# Fitting a nanobody to a PAS domain surface

How can a binder cover a greasy patch while also satisfying the charges beside it? This site on a PAS domain-containing protein from Spirosoma poses that problem. Its strands and helices present hydrophobic side chains close to arginines and carboxylates, which are costly to take out of water without a partner.

The structures here are models, so every effect on binding is a prediction rather than a measurement.

Target sequence: MFDLTPASWCDTFAPSRARPALIGFEFIPRPVRLPAATQPDFQQFMRLAHRQQWQFDYQRVAAFLRNPQHALLVTDLREQIQFVNQGFVAMTGYEREEVLGRRPDFLQGTDTSSDTRREVQSSLQAQQPFEGKLVNYRKNGEPYWCNIQITPLFTVNQELTHFMAFEWEN

Starting nanobody: EVKLVESGGGLVQPGGSLRLSCAASGSNISPYRMGWYRQTPGKQRDLVADINRFGLIDYGDSVKGRFTISRDNTKNTVYLQMNSLKPEDTAVYYCYGSLLFLAKYWGQGTQVTVSS

Numbering runs sequentially along each chain and follows no antibody scheme. Initially, binder residues L99 to L102 in CDR3 cover the hydrophobic patch, which includes target V120, L124 and I150. CDR2 lies along target L77 and R78, while binder R33, D50 and D58 form salt bridges. Each variant is built from and compared with the parent sequence, meaning the best design so far. All changes are in the binder.

## 1. D58->W + F101->D

D58->W + F101->D is predicted to impair binding severely. In the parent, D58 pairs with target R78 and R103, and F101 nestles against target P104, I148 and I150. The variant cannot be placed reliably. Losing salt bridges and burying a carboxylate are both plausible costs, but their effects cannot be separated.

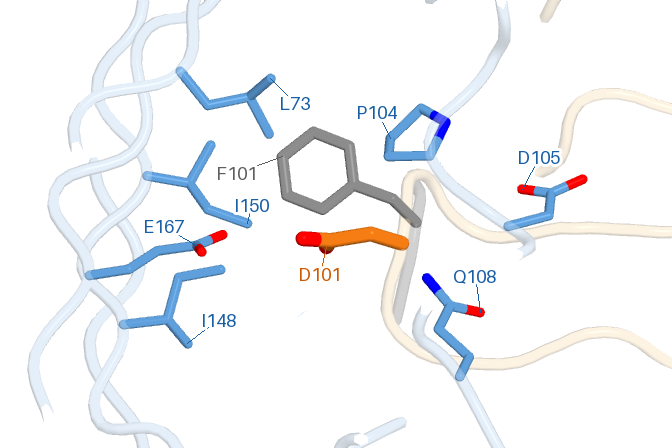
F101->D laid onto the parent's pose, with the old side chain gray, the new one orange and target residues, including P104, I148 and I150, blue. Throughout, dashed lines are the polar contacts of just the one model drawn; a bond that most other predictions lack is treated as absent in the text.

## 2. L100->A

L100->A leaves predicted binding about the same, and the parent stays. Leucine contacts target E79, L124, I150 and F163, whereas alanine only grazes the surface. A new salt bridge between binder R53 and target E79 may offset the loss.

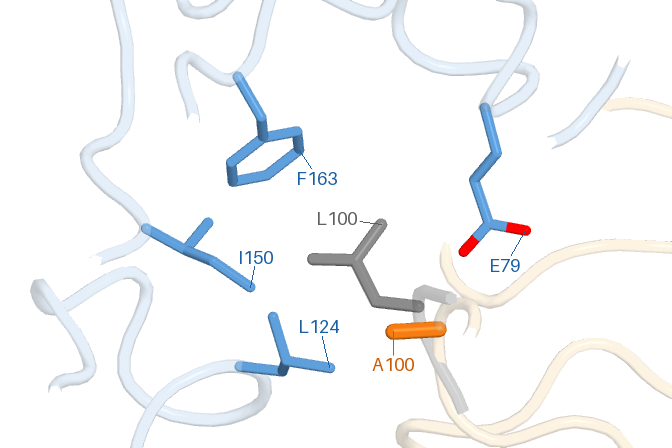
L100->A beside target E79, L124, I150 and F163.

## 3. D50->R + L56->V

The calculation strongly disfavors D50->R + L56->V. The parent's D50 pairs with target R103, and its L56 rests on target L77 and R78. No dependable pose emerges for the variant. Repulsion between the new arginine and target R103 is a likely cause, although the shorter valine may contribute.

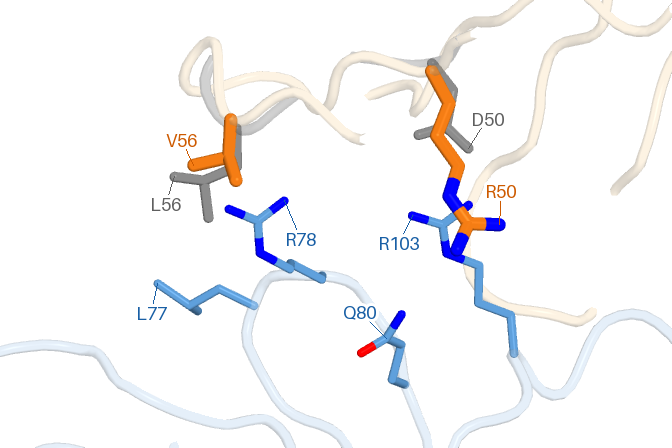
D50->R + L56->V laid onto the parent's pose, near target L77, R78 and R103.

## 4. N28->R + Y96->L

N28->R + Y96->L performs much like the parent in silico and is not kept. Position 28 only brushes target Q121 with either side chain. Leucine gives up the hydrogen bond from Y96 to target D105, suggesting that this bond is dispensable here.

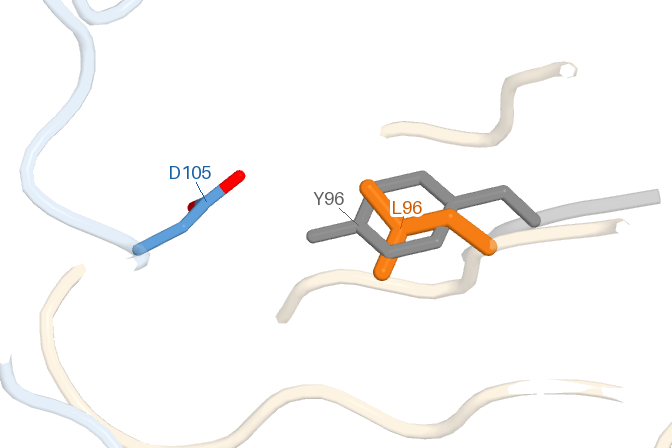
Y96->L beside target D105.

## 5. P31->S

P31->S is predicted to improve binding and enters the parent sequence. Both residues lie against target Q121, but the backbone of binder N28 now hydrogen-bonds to that glutamine, while binder R53 loses its bond to the target L124 backbone. Removing proline's ring may let CDR1 settle more comfortably.

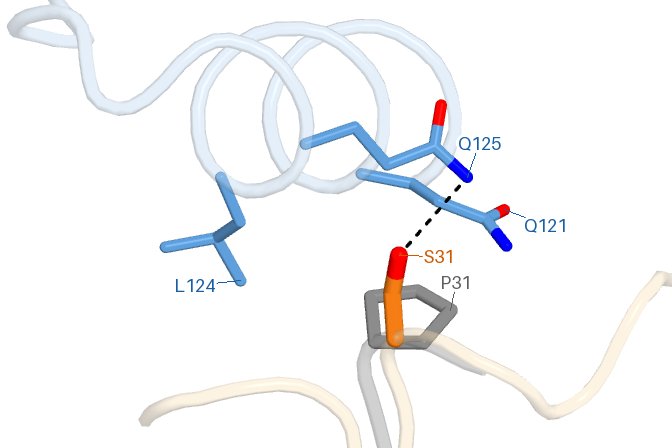
P31->S with target Q121, L124 and Q125.

## 6. D50->W + D58->W

The D50->W + D58->W variant is expected to be a far weaker binder. Both aspartates pair with target R103, and D58 also pairs with target R78. The variant's pose is uncertain. Tryptophan can stack against arginine, but two bulky rings apparently cannot replace these charges.

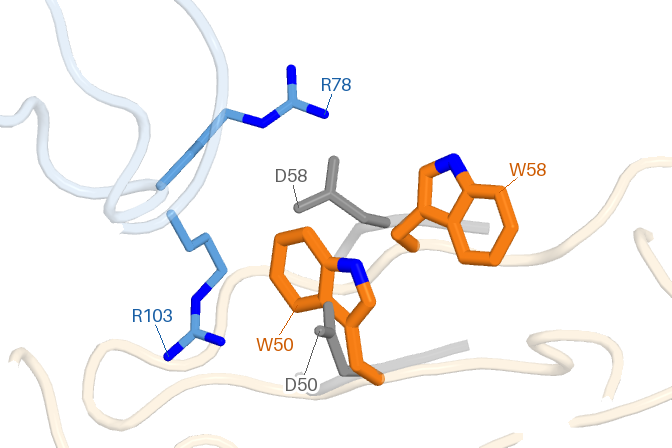
D50->W + D58->W with target R78 and R103.

## 7. N52->E

N52->E is predicted to destabilize the complex greatly. Asparagine hydrogen-bonds to the backbone of target L77, and the variant has no trustworthy placement. Glutamate is longer, charged and unable to donate a side-chain hydrogen bond, any of which could spoil a close fit against backbone.

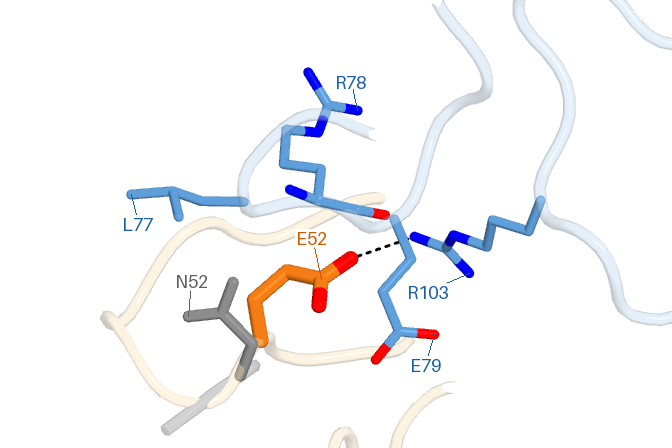
N52->E near target L77, R78, E79 and R103.

## 8. R33->W

R33->W underperforms badly in silico. Although R33 sits close to the like-charged target R103, it forms salt bridges with target E79 and D105. With tryptophan, the model finds no convincing arrangement. Those salt bridges probably outweigh the repulsion, and the broad ring may also fit poorly.

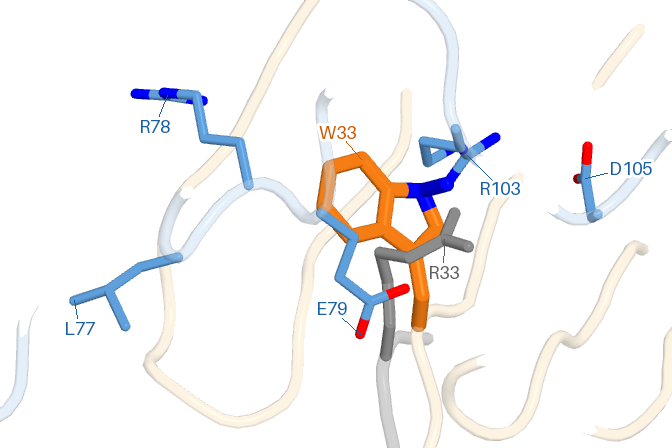
R33->W among target E79, R103 and D105.

## 9. L99->T

L99->T is heavily disfavored by the calculation. Leucine lies along the target helix at R117, V120 and Q121, while the variant's contacts cannot be assigned reliably. Threonine is probably too short and polar to cover that stretch.

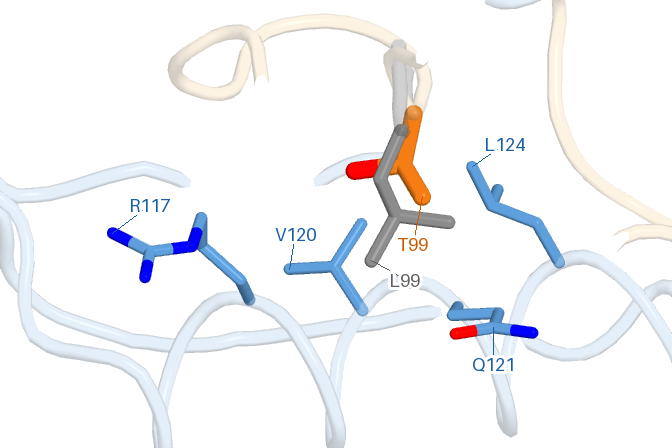
L99->T with target R117, V120, Q121 and L124.

## 10. Y32->T + F54->K

Y32->T + F54->K is predicted to impair binding. Position 32 hardly reaches target Q121 in either form. F54, however, fits against target L77, L160 and F163, and lysine merely skims the two leucines. Lost hydrophobic contact is the likelier explanation, though neither change is tested alone.

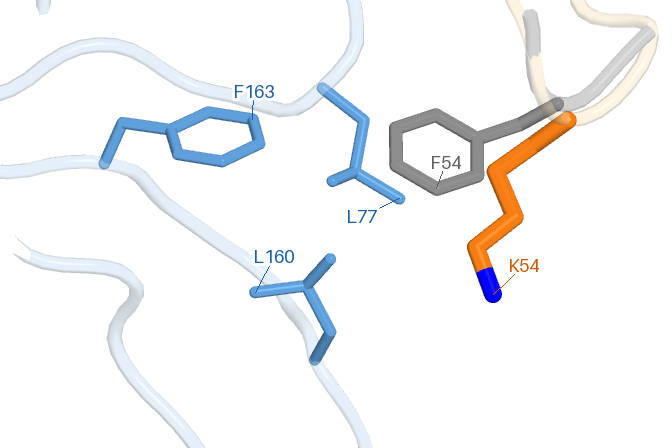
F54->K with target L77, L160 and F163.

## 11. F101->W

F101->W is predicted to stabilize the complex and is carried forward. In the parent, phenylalanine contacts target P104 and I150. Tryptophan keeps these and the backbone hydrogen bond to target Q108, and also reaches target L73, T75, E79, D105, I148, F163 and A165. The larger ring seems to fill the pocket better.

The pose also shifts: binder K104 gains hydrogen bonds to the backbone of target G109 and T110, while CDR1 loses contacts with target Q121.

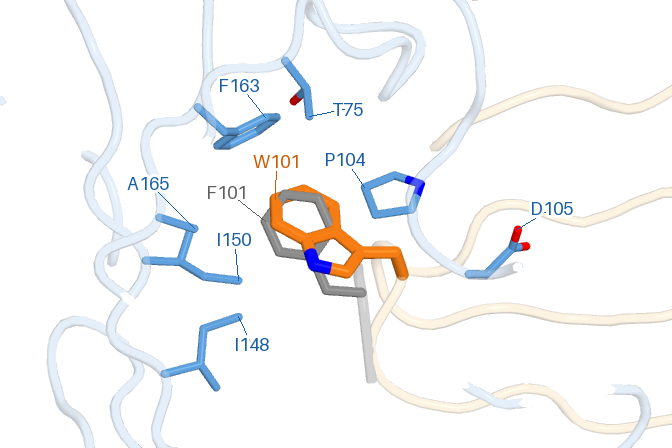
F101->W, with the earlier binder laid onto the variant's pose, among target P104, I148, I150 and F163.

## 12. L56->W

L56->W is expected to give a weaker binder. Tryptophan keeps leucine's contact with target R78 but loses target L77, and the backbone hydrogen bond from binder I57 to target R78 disappears. Extra bulk may disturb the fit of CDR2 against this loop.

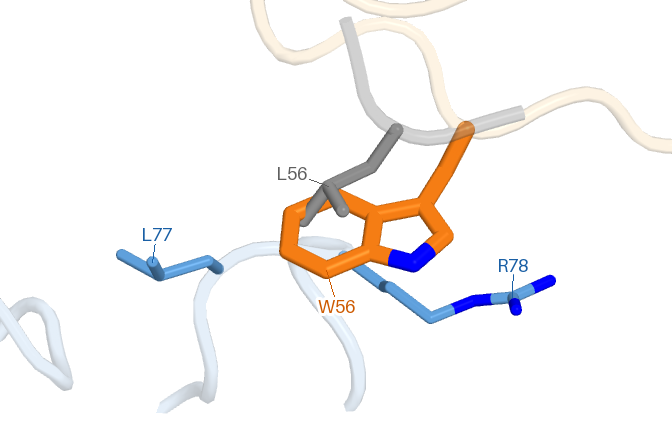
L56->W beside target L77 and R78.

## 13. L56->E

L56->E underperforms by a wide margin in silico. Glutamate touches target R78 without forming a salt bridge and gives up target L77, while binder F54 loses target F163. Despite the nearby arginine, this position appears to need leucine's nonpolar surface.

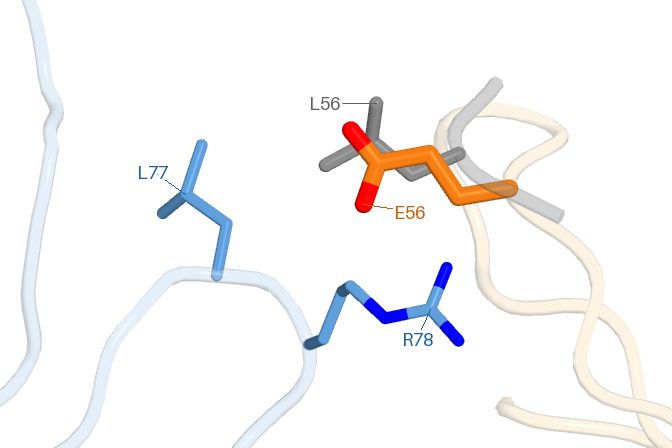
L56->E beside target L77 and R78.

## 14. R53->Y + L56->Q

R53->Y + L56->Q is disfavored by the calculation. Position 53 moves from target W9 to L124, and glutamine at 56 keeps target L77 but loses R78. The pose shifts, breaking the salt bridges from binder R33 to target E79 and from binder D58 to target R103. These losses may explain the result, but either change could cause them.

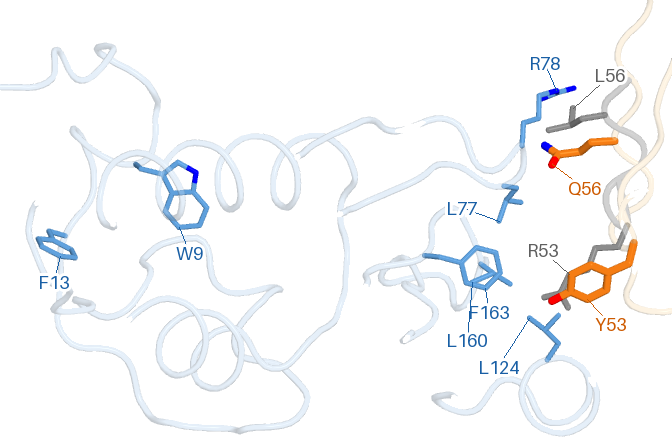
R53->Y + L56->Q with target W9, L77, R78 and L124.

## 15. S27->G

S27->G has essentially no predicted effect and is not adopted. Neither residue holds a lasting contact with the target, so there seems to be little to lose.

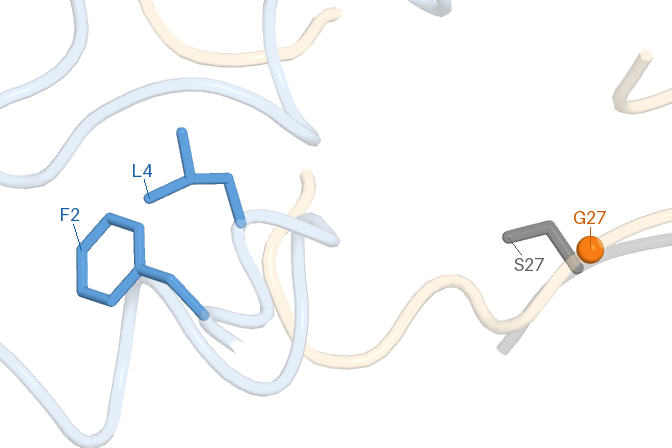
S27->G with target F2 and L4.

## 16. S30->K

S30->K roughly ties with the parent in silico and is set aside. Neither side chain engages the target consistently. Gains and losses elsewhere may cancel: binder L99 picks up target V120 and Q121, for example, while binder W106 loses a hydrogen bond to target D111.

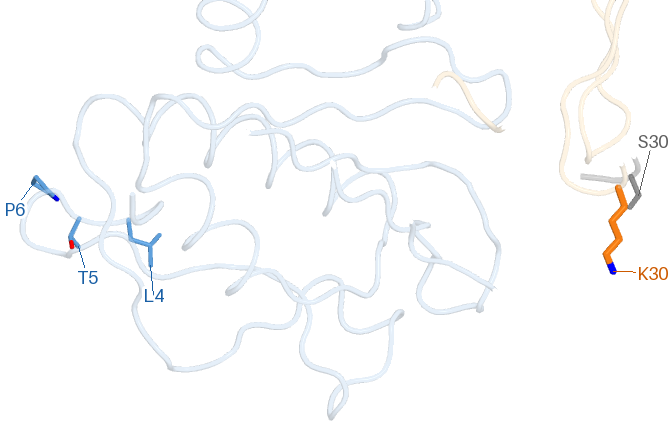
S30->K with target L4, T5 and P6.

## 17. S30->L + L99->F

S30->L + L99->F is expected to bind about as well as the parent, which is retained. L30 reaches target L4, where serine had no stable partner, and F99 adds target V120 to the existing L124 contact. Set beside the threonine variant, this suggests that position 99 needs a sizeable hydrophobic group but accepts different shapes.

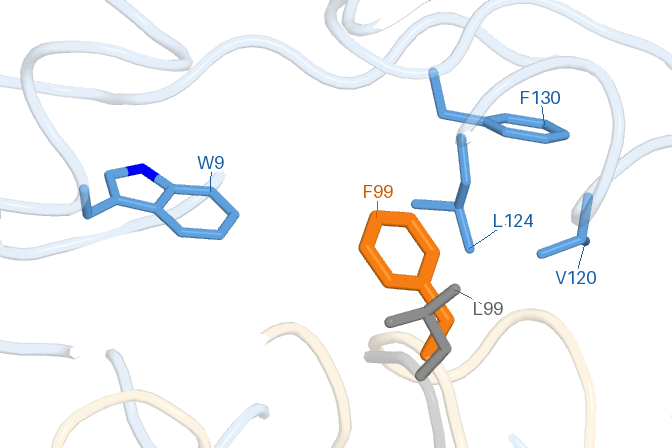
L99->F with target W9, V120, L124 and F130.

## 18. S30->I + R53->M

S30->I + R53->M outperforms the parent in silico and is kept. Position 30, previously unengaged, now grazes target Q125, and position 53 trades target W9 for L124. As the pose shifts, binder S27 and S31 regain target Q121, while binder W101 loses its backbone bond to target Q108.

Flexible, nonpolar methionine plausibly suits target L124. However, tyrosine reaches the same residue in a disfavored variant, and neither change here is isolated, so the credit belongs to the pair.

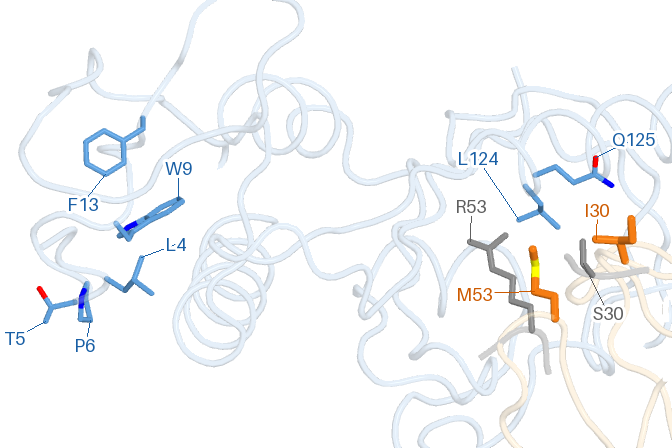
S30->I + R53->M with target W9, L124 and Q125.

## What this target wants

The best design carries S30->I + P31->S + R53->M + F101->W. It has a confidently modeled interface and is expected to be a far stronger binder than the starting nanobody.

Final sequence: EVKLVESGGGLVQPGGSLRLSCAASGSNIISYRMGWYRQTPGKQRDLVADINMFGLIDYGDSVKGRFTISRDNTKNTVYLQMNSLKPEDTAVYYCYGSLLWLAKYWGQGTQVTVSS

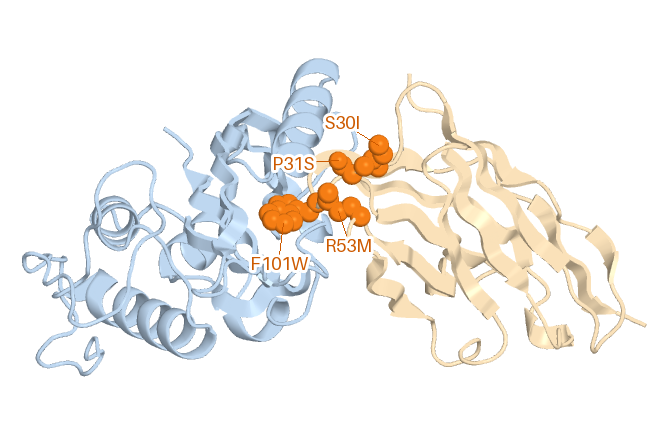
The whole final complex, with the target pale blue, the binder pale orange and side chains that differ from the start as orange spheres.

The predictions favor a hydrophobic CDR3, with tryptophan at 101 in the pocket around target P104 and I150 and a large nonpolar residue at 99 against the helix. Binder L102, never varied, contributes both hydrophobic contact and backbone hydrogen bonds. In CDR2, they favor F54 and L56 around target L77, and the neutral amide of N52 against its backbone.

At the charged edge, the calculation prefers binder R33 opposite target E79 and D105, and binder D50 and D58 opposite the target's arginines. It also favors serine over proline at binder position 31, and I30 together with M53. Binder positions 27, 28, 96 and 100 appear more tolerant.

The predictions argue against replacing the salt-bridging residues at binder positions 33, 50 and 58, introducing charge at 52 or at the hydrophobic positions 54, 56 and 101, and making 99 small and polar, though some of this evidence comes from paired changes. Size has to be judged locally: tryptophan is favored in the pocket at 101 and disfavored against the loop at 56.